Student: What is the target?

Tutor: It is a DUF4248 domain-containing protein from the FCB group of bacteria, possibly just one domain of it. The site is mostly helical and rich in arginine and lysine, with adjoining loop residues. All structures and binding outcomes here come from computational prediction, not from measurement.

Student: Here is the target sequence: MEKHEFEIRAYYKTELALIYCPEMSQRGALRRFNKWLKKNPRLAYLLDESDFTPRQVQQIVDELGEPSTRL

And here is the starting antibody Fv: VH: QVQLQQSGAEVKKPGESLKISCKGSGYSFADSGIGWVRQMPGKGLEWMGIIYPDDSETRYSPSFQGQVTISADKSISTAYMQWSSLKASDTAMYYCARIISFDDDYDDDLEVFIMSIWGQGTMVTVSS VL: DIQMTQSPSTLSASVGDRVTITCRASQSIYNNLAWYQQKPGKAPKLLIYQASLLYSGVPSRFSGSESGTEFTLTISSLQPDDFATYYCQQVYELPHTFGQGTKLEIK

Here is the predicted structure of the unmutated complex.
Amino acid sequence: MEKHEFEIRAYYKTELALIYCPEMSQRGALRRFNKWLKKNPRLAYLLDESDFTPRQVQQIVDELGEPSTRL
Amino acid sequence: QVQLQQSGAEVKKPGESLKISCKGSGYSFADSGIGWVRQMPGKGLEWMGIIYPDDSETRYSPSFQGQVTISADKSISTAYMQWSSLKASDTAMYYCARIISFDDDYDDDLEVFIMSIWGQGTMVTVSS
Amino acid sequence: DIQMTQSPSTLSASVGDRVTITCRASQSIYNNLAWYQQKPGKAPKLLIYQASLLYSGVPSRFSGSESGTEFTLTISSLQPDDFATYYCQQVYELPHTFGQGTKLEIK
Repeated sequence: MEKHEFEIRAYYKTELALIYCPEMSQRGALRRFNKWLKKNPRLAYLLDESDFTPRQVQQIVDELGEPSTRL
Repeated sequence: QVQLQQSGAEVKKPGESLKISCKGSGYSFADSGIGWVRQMPGKGLEWMGIIYPDDSETRYSPSFQGQVTISADKSISTAYMQWSSLKASDTAMYYCARIISFDDDYDDDLEVFIMSIWGQGTMVTVSS
Repeated sequence: DIQMTQSPSTLSASVGDRVTITCRASQSIYNNLAWYQQKPGKAPKLLIYQASLLYSGVPSRFSGSESGTEFTLTISSLQPDDFATYYCQQVYELPHTFGQGTKLEIK
């Protein structure tokens, strides 16, 4: 597989959750991703959102790190 | 921006059928479950069931199994509750709620649910 | 099914009081407990989840705690806006049963 840098842009929550958790089902990835949002005081306000602006994606990456599939 | 809009109040007679709706907006409807809660006049909240619109997986409280049908049409972002034959005891307020779920803090095999966003409710009155 | 027993059924208090509402589960549910506020004619509003986590936008005078199977909702300084009925809900296993509610009356 060719290597891609993770891009800071708008994402749907489902889309971003699957990027962070590529081996999981959509529902499973959402559950894991929501746990990470809820546990982080700076991200918890995003728990009910369904999509993210580029600024919000940058905040998520600042707190969680870039997805492990960025090659 | 996430909203659940429920259908209007209903006045029915015993034996009539009814289908009420819960329309989600501001999110991908398949992202989360829709829970249903009954509140009889002057009474508390009763958990009725949940549907996951992406695959129509549905779970009922034993108290409501076979009493109502919960369904969803994800193409129009709408969940439904329906009765084939209403009874006077079905008189209640019915709420839908968006369910956010996440893994338990200690056991990733356990799912935790919250009902964060609620519809405004549909009052159903069944009287002769 | 897991039974949730709230106490008291009704509570009268004055503005500024510290108010405590209790909910007991019939078995261990760990921290899988939510608290809701419901005002007359309105849908319930989530206050607390996982026993102690404050939902976004909820005033900091609300707090939750747990000890074994006993759960407590506390309002540190009661405001007139807090007149409502409060419900606990276990979300550990289906069906996700509610407590019977506690009506908080403001004098």

Tutor: Numbering runs sequentially along each chain. Antibody residues carry VH or VL, and all others belong to the target. Each candidate is compared with the template, the best design so far.

Student: The first candidate has VH Ser28Arg and VH Ser101Tyr. What do the serines touch?

Tutor: VH Ser28 in CDR-H1 grazes Ser50, and VH Ser101 in CDR-H3 makes a backbone hydrogen bond to Asn34. The candidate is a better predicted binder and becomes the template. The arginine rests on Tyr12 and bonds to Ser50 through its backbone. The tyrosine keeps the Asn34 bond and lies against Arg27, Leu30 and Arg31. Both plausibly help by covering more surface.

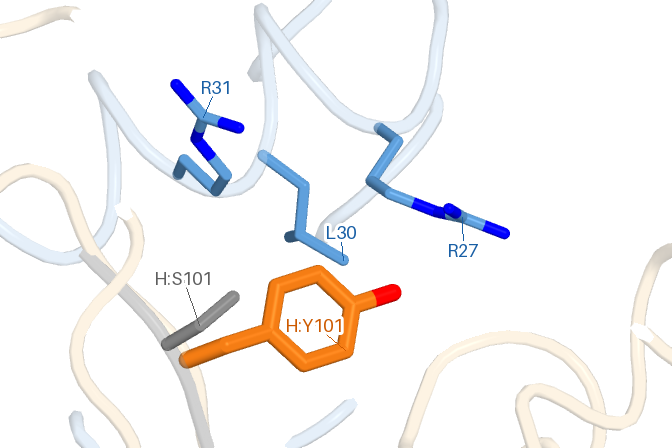
VH Ser101Tyr is shown with the old side chain in gray, the new in orange, and target Arg27, Leu30 and Arg31 in blue. Each close-up shows one of several predicted models, with close polar atoms joined by dashes; the discussion ignores those that don't recur across predictions.

Student: What about VH Phe102Tyr with VH Phe113Leu, both in CDR-H3?

Tutor: VH Phe102 sits against Asn34, Lys35 and Lys38, while VH Phe113 has no lasting contact. This gives a better predicted binder, so both edits stay. The tyrosine touches the same residues, and the leucine remains off the target. VH Asp31 gains a hydrogen bond to Gln26 as VH Arg28 loses its bond to Ser50. A hydroxyl may suit the polar surroundings, but the contacts leave the gain unexplained.

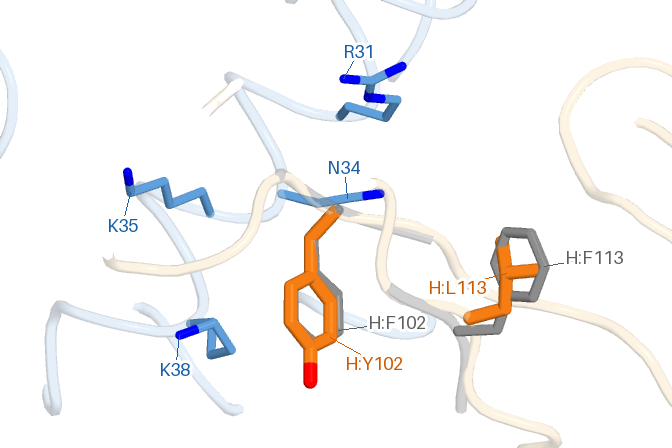
VH Phe102Tyr and VH Phe113Leu are shown with Arg31, Asn34, Lys35 and Lys38.

Student: And VH Ser116Thr?

Tutor: This CDR-H3 serine hydrogen-bonds to Asp48. The edit yields a better predicted binder and joins the template. Threonine keeps the bond and also presses against Asp48, while VH Arg28 regains its Ser50 bond. The extra methyl probably tightens the fit without sacrificing the hydroxyl.

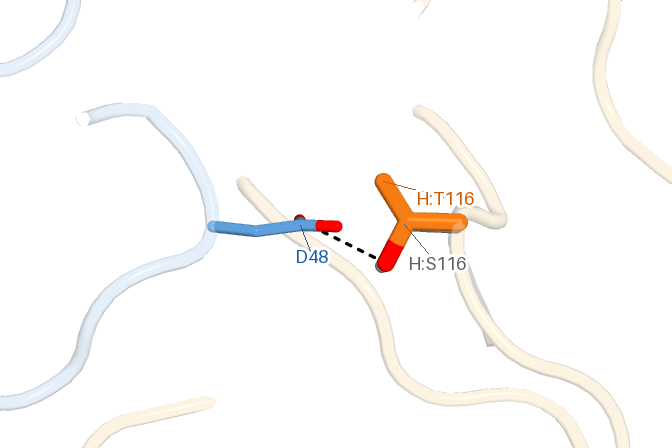
VH Ser116Thr is shown beside Asp48.

Student: What happens with VH Tyr52Phe and VH Asp105Glu?

Tutor: VH Tyr52 in CDR-H2 leans on Arg27, and VH Asp105 in CDR-H3 forms a salt bridge with Lys38. The result is a poorer predicted binder, so the template stands. Phenylalanine still meets Arg27, but glutamate trades the bridge for a backbone hydrogen bond to Lys35. VH Thr116 also loses its Asp48 bond. Side-chain length may matter as well as charge, though the missing hydroxyl could contribute.

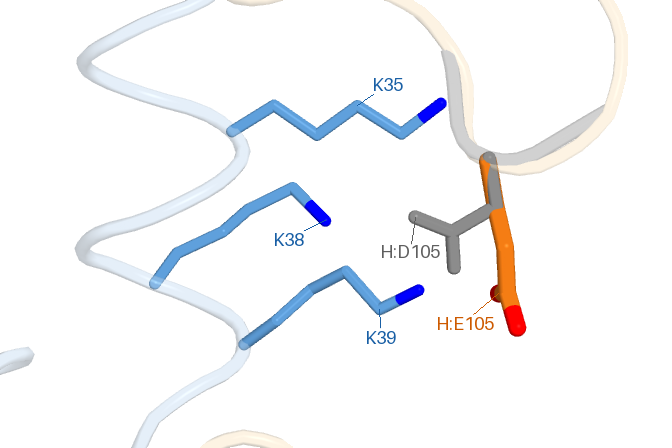
VH Asp105Glu is shown near Lys35, Lys38 and Lys39.

Student: How about VH Asp103Tyr with VH Glu111Asn?

Tutor: In CDR-H3, VH Asp103 forms salt bridges with Arg31 and Arg32, touches Lys35, and bonds backbone to backbone with Arg31. VH Glu111 rests against Arg31. Together the edits make a much poorer predicted binder. Tyrosine keeps the backbone bond and spreads over Met24, Gly28 and both arginines, but the bridges vanish. Asparagine hydrogen-bonds to Arg31. These gains apparently cannot repay the loss of negative charge on such a basic surface.

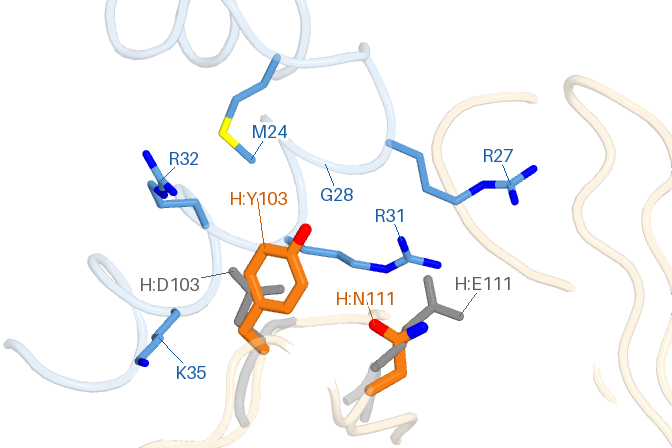
VH Asp103Tyr and VH Glu111Asn are shown with Met24, Gly28, Arg31 and Arg32.

Student: Next is VH Asp105Tyr with VL Tyr55His.

Tutor: VH Asp105 pairs with Lys38, and VL Tyr55 in CDR-L2 touches and hydrogen-bonds to Asp48. This too is a far poorer predicted binder. Histidine preserves the Asp48 contacts, whereas the new tyrosine lies on Lys39 with a backbone bond to Lys35. The lost Lys38 bridge is the likelier cause, though neither edit appears alone.

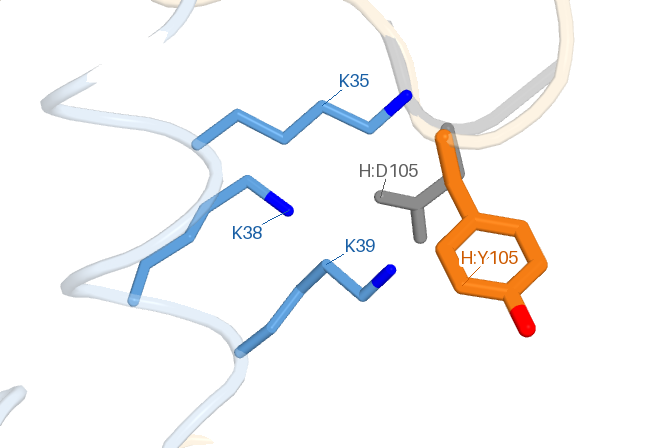
VH Asp105Tyr is shown among Lys35, Lys38 and Lys39.

Student: What do VH Tyr27Phe and VH Tyr52Thr do?

Tutor: VH Tyr27 in CDR-H1 only brushes Ser50, and VH Tyr52 lies against Arg27. They produce a poorer predicted binder. Both replacements keep those contacts, and salt bridges even appear elsewhere, so the cause is unclear. Threonine may cover the arginine less well than a ring.

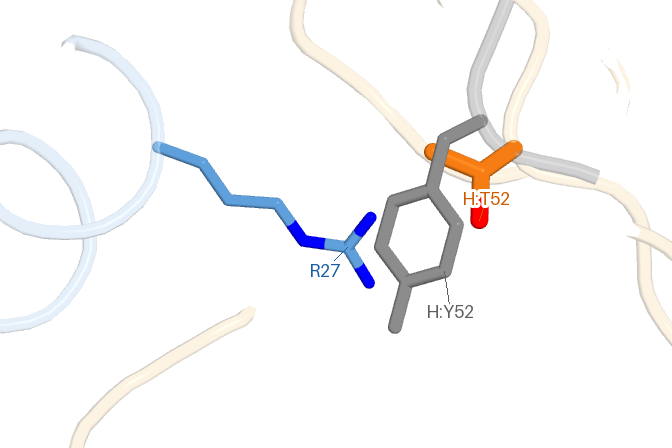
VH Tyr52Thr is shown next to Arg27.

Student: And VH Asp103Glu with VH Ile114Thr?

Tutor: VH Asp103 bridges Arg31 and Arg32, while VH Ile114 in CDR-H3 skims Leu47. The candidate is a poorer predicted binder. Glutamate bridges Arg32 and Lys35 instead, and threonine loses touch with the target. VH Asp104 and VH Asp108 lose their backbone bonds to Lys35 and Arg31, respectively, suggesting that the longer acid or its companion edit unsettles the loop.

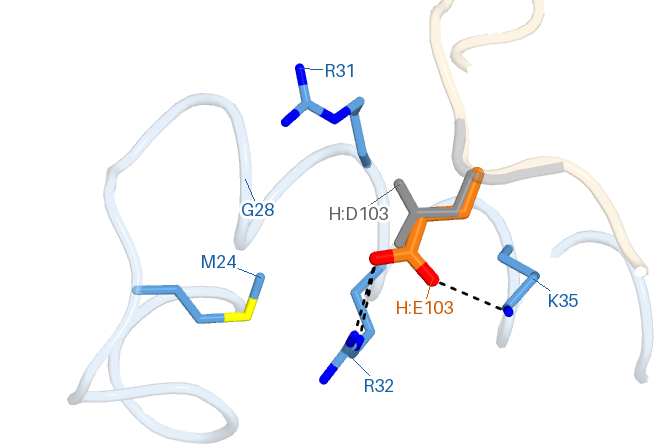
VH Asp103Glu is shown with Arg31, Arg32 and Lys35.

Student: What about VH Asp31Leu alone?

Tutor: This CDR-H1 aspartate hydrogen-bonds to Thr14 and Gln26. With leucine, the design is a much poorer predicted binder. Its placement on the target is too uncertain to describe new contacts. Leucine cannot make side-chain hydrogen bonds, so a polar anchor is probably lost.

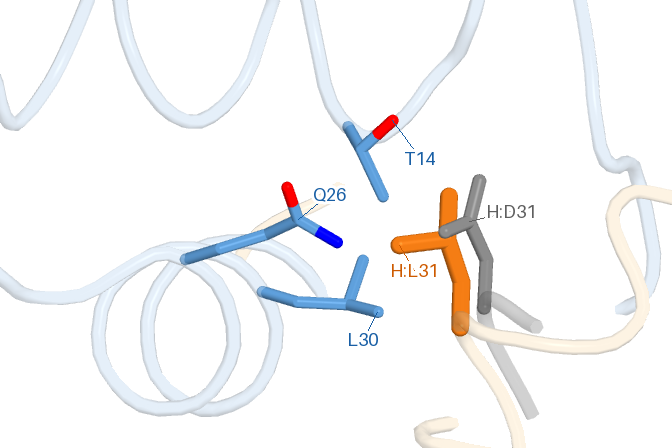
VH Asp31Leu is overlaid on the template's pose, near Thr14, Gln26 and Leu30.

Student: How do VH Ala30Thr and VL Val91Asn fare?

Tutor: Neither the CDR-H1 alanine nor the CDR-L3 valine touches the target consistently. The pair gives a better predicted binder, which becomes the template. Threonine just reaches Gln26, and asparagine stays clear. VH Asp31 exchanges its Thr14 hydrogen bond for one to Ser50. The benefit may be indirect, through loop positioning, and cannot be assigned to either edit.

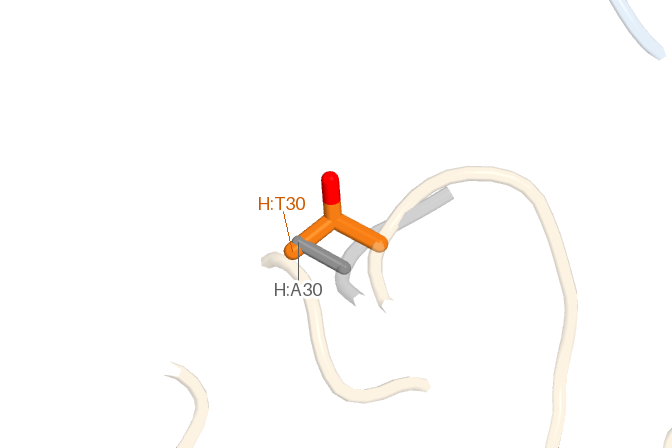
VH Ala30Thr is shown, with no target residue near enough to draw.

Student: What follows from VH Asp105Phe with VH Asp108Glu?

Tutor: VH Asp105 pairs with Lys38. VH Asp108, also in CDR-H3, bridges Arg32 and Lys35 and makes a backbone bond to Arg31. The outcome is a far poorer predicted binder. Phenylalanine lies against Lys35, Lys38 and Lys39, while glutamate keeps the arginine contacts but drops Lys35. VH Thr116 also lets go of Asp48. Packing against these lysines seems a poor substitute for pairing with their charges.

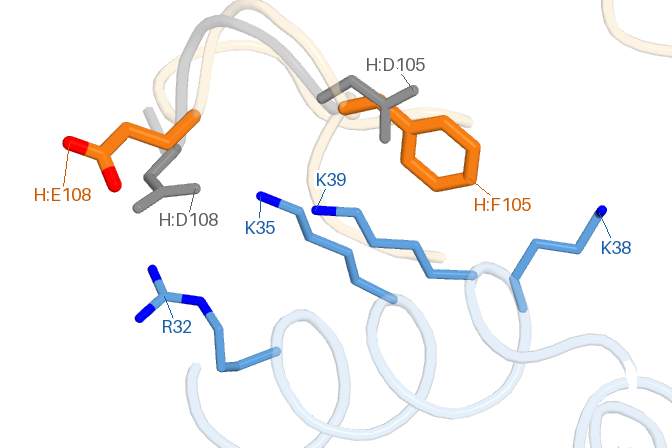
VH Asp105Phe and VH Asp108Glu are shown with Arg32, Lys35, Lys38 and Lys39.

Student: And VL Tyr49Asp?

Tutor: That framework tyrosine rests on Lys38 and Leu47. Replacing it makes a poorer predicted binder. The aspartate bridges Lys38 but leaves Leu47, and VH Asp105 switches from Lys38 to Lys39. The new acid seems merely to take over an existing partner, at the cost of the ring's packing.

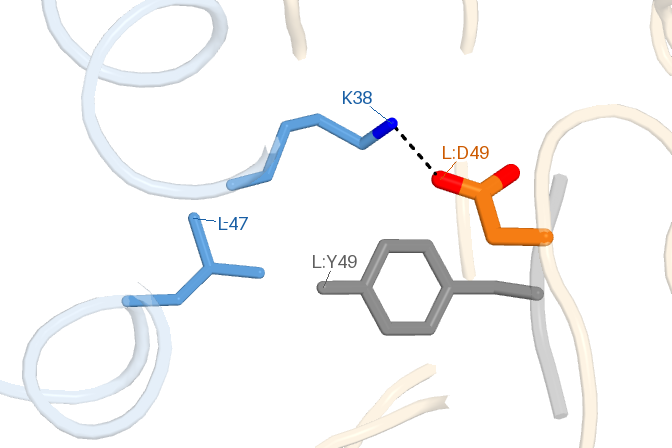
VL Tyr49Asp is shown beside Lys38 and Leu47.

Student: What does VH Ile117Gly do?

Tutor: This isoleucine at the end of CDR-H3 makes only glancing contact with Asp48. The candidate is a comparable predicted binder, and the template is unchanged. Glycine has no steady contact, so the original touch probably contributes little.

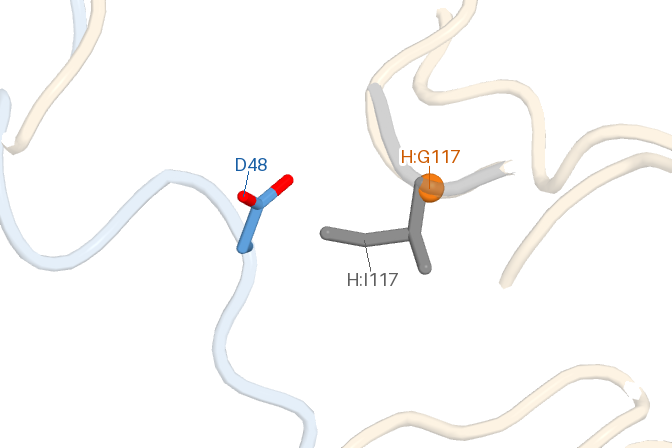
VH Ile117Gly is shown near Asp48.

Student: How about VH Tyr52Asp with VH Asp55Glu?

Tutor: Both CDR-H2 residues meet Arg27, the tyrosine by packing and the aspartate through a salt bridge. This is a much poorer predicted binder. VH Asp52 now bridges Arg27, but VH Glu55 disengages. VH Tyr101 loses Leu30, VH Tyr102 loses Lys35, and VH Asp31 loses its Ser50 bond. With VH Asp54 and VH Glu57 already around Arg27, another acid may crowd like charges while removing a useful ring.

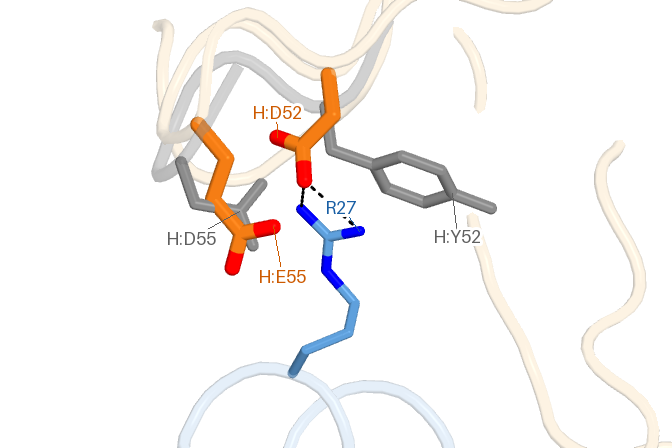
VH Tyr52Asp and VH Asp55Glu are shown around Arg27.

Student: And VL His96Gly?

Tutor: The CDR-L3 histidine has no persistent target contact. The design is about as good a predicted binder as the template, which stays. Glycine makes no contact either, so this position appears to matter little to the interface.

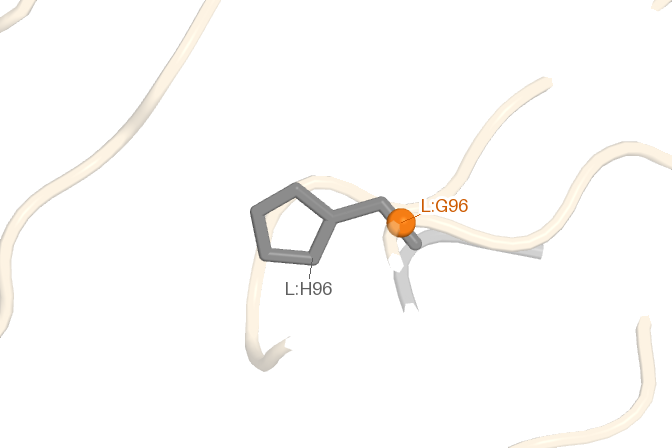
VL His96Gly is shown, with no target residue within drawing range.

Student: What happens with VH Tyr101His?

Tutor: The tyrosine covers Arg27, Leu30 and Arg31, with its backbone bonded to Asn34. Histidine makes a far poorer predicted binder. It retains the arginine contacts and backbone bond but misses Leu30, and VH Asp31 loses its Ser50 bond. As this edit stands alone, it suggests that the larger ring and its nonpolar contact with Leu30 matter.

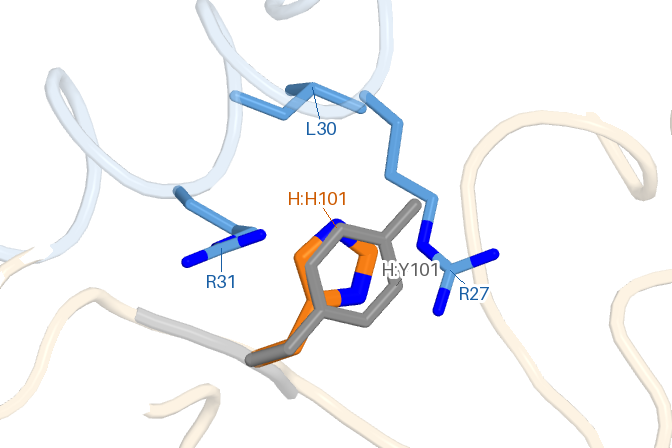
VH Tyr101His is shown against Arg27, Leu30 and Arg31.

Student: And VH Tyr101Ser with VH Asp105Lys?

Tutor: The tyrosine spans that same patch, and the aspartate pairs with Lys38. The candidate is a much poorer predicted binder. Serine keeps Arg31 and the Asn34 bond but gives up Arg27 and Leu30. Lysine offers only a backbone bond to Lys35 and brings positive charge to a basic patch. Lost packing and repulsion probably both contribute.

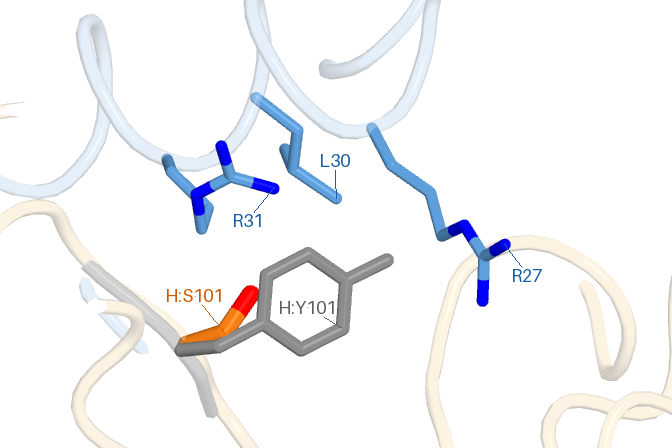
VH Tyr101Ser is shown with Arg27, Leu30 and Arg31.

Student: Which design is best overall?

Tutor: The template carrying VH Ser28Arg, Ala30Thr, Ser101Tyr, Phe102Tyr, Phe113Leu and Ser116Thr, plus VL Val91Asn. It is a far better predicted binder than the start, with a confidently modelled interface.

Its sequence is: VH: QVQLQQSGAEVKKPGESLKISCKGSGYRFTDSGIGWVRQMPGKGLEWMGIIYPDDSETRYSPSFQGQVTISADKSISTAYMQWSSLKASDTAMYYCARIIYYDDDYDDDLEVLIMTIWGQGTMVTVSS VL: DIQMTQSPSTLSASVGDRVTITCRASQSIYNNLAWYQQKPGKAPKLLIYQASLLYSGVPSRFSGSESGTEFTLTISSLQPDDFATYYCQQNYELPHTFGQGTKLEIK

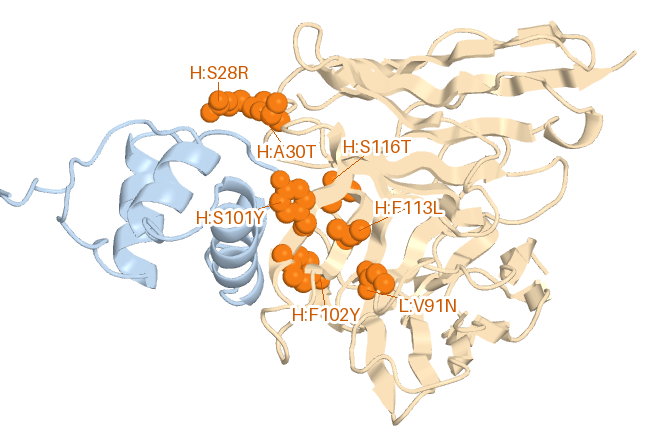
The final complex is shown with the target in pale blue, the antibody in pale orange, and side chains that differ from the start as orange spheres.

Student: So what does this target want from a binder?

Tutor: The predictions favor short acids facing its basic residues: VH Asp103, VH Asp105 and VH Asp108 against Arg31, Arg32, Lys35 and Lys38, and the existing CDR-H2 acids around Arg27. They also favor tyrosines alongside those charges, with VH Tyr101 reaching Leu30, VL Tyr49 covering Lys38 and Leu47, and probably VH Tyr52 and VH Tyr102. At the polar edge, they favor VH Asp31 as a hydrogen-bonding anchor and VH Thr116 against Asp48.

They disfavor shrinking the ring at VH position 101, making VH position 31 nonpolar, and trading contacting tyrosines for acids. Lengthening or removing the engaged aspartates also looks unfavorable, though for the CDR-H2 and CDR-H3 aspartates that evidence comes only from paired edits.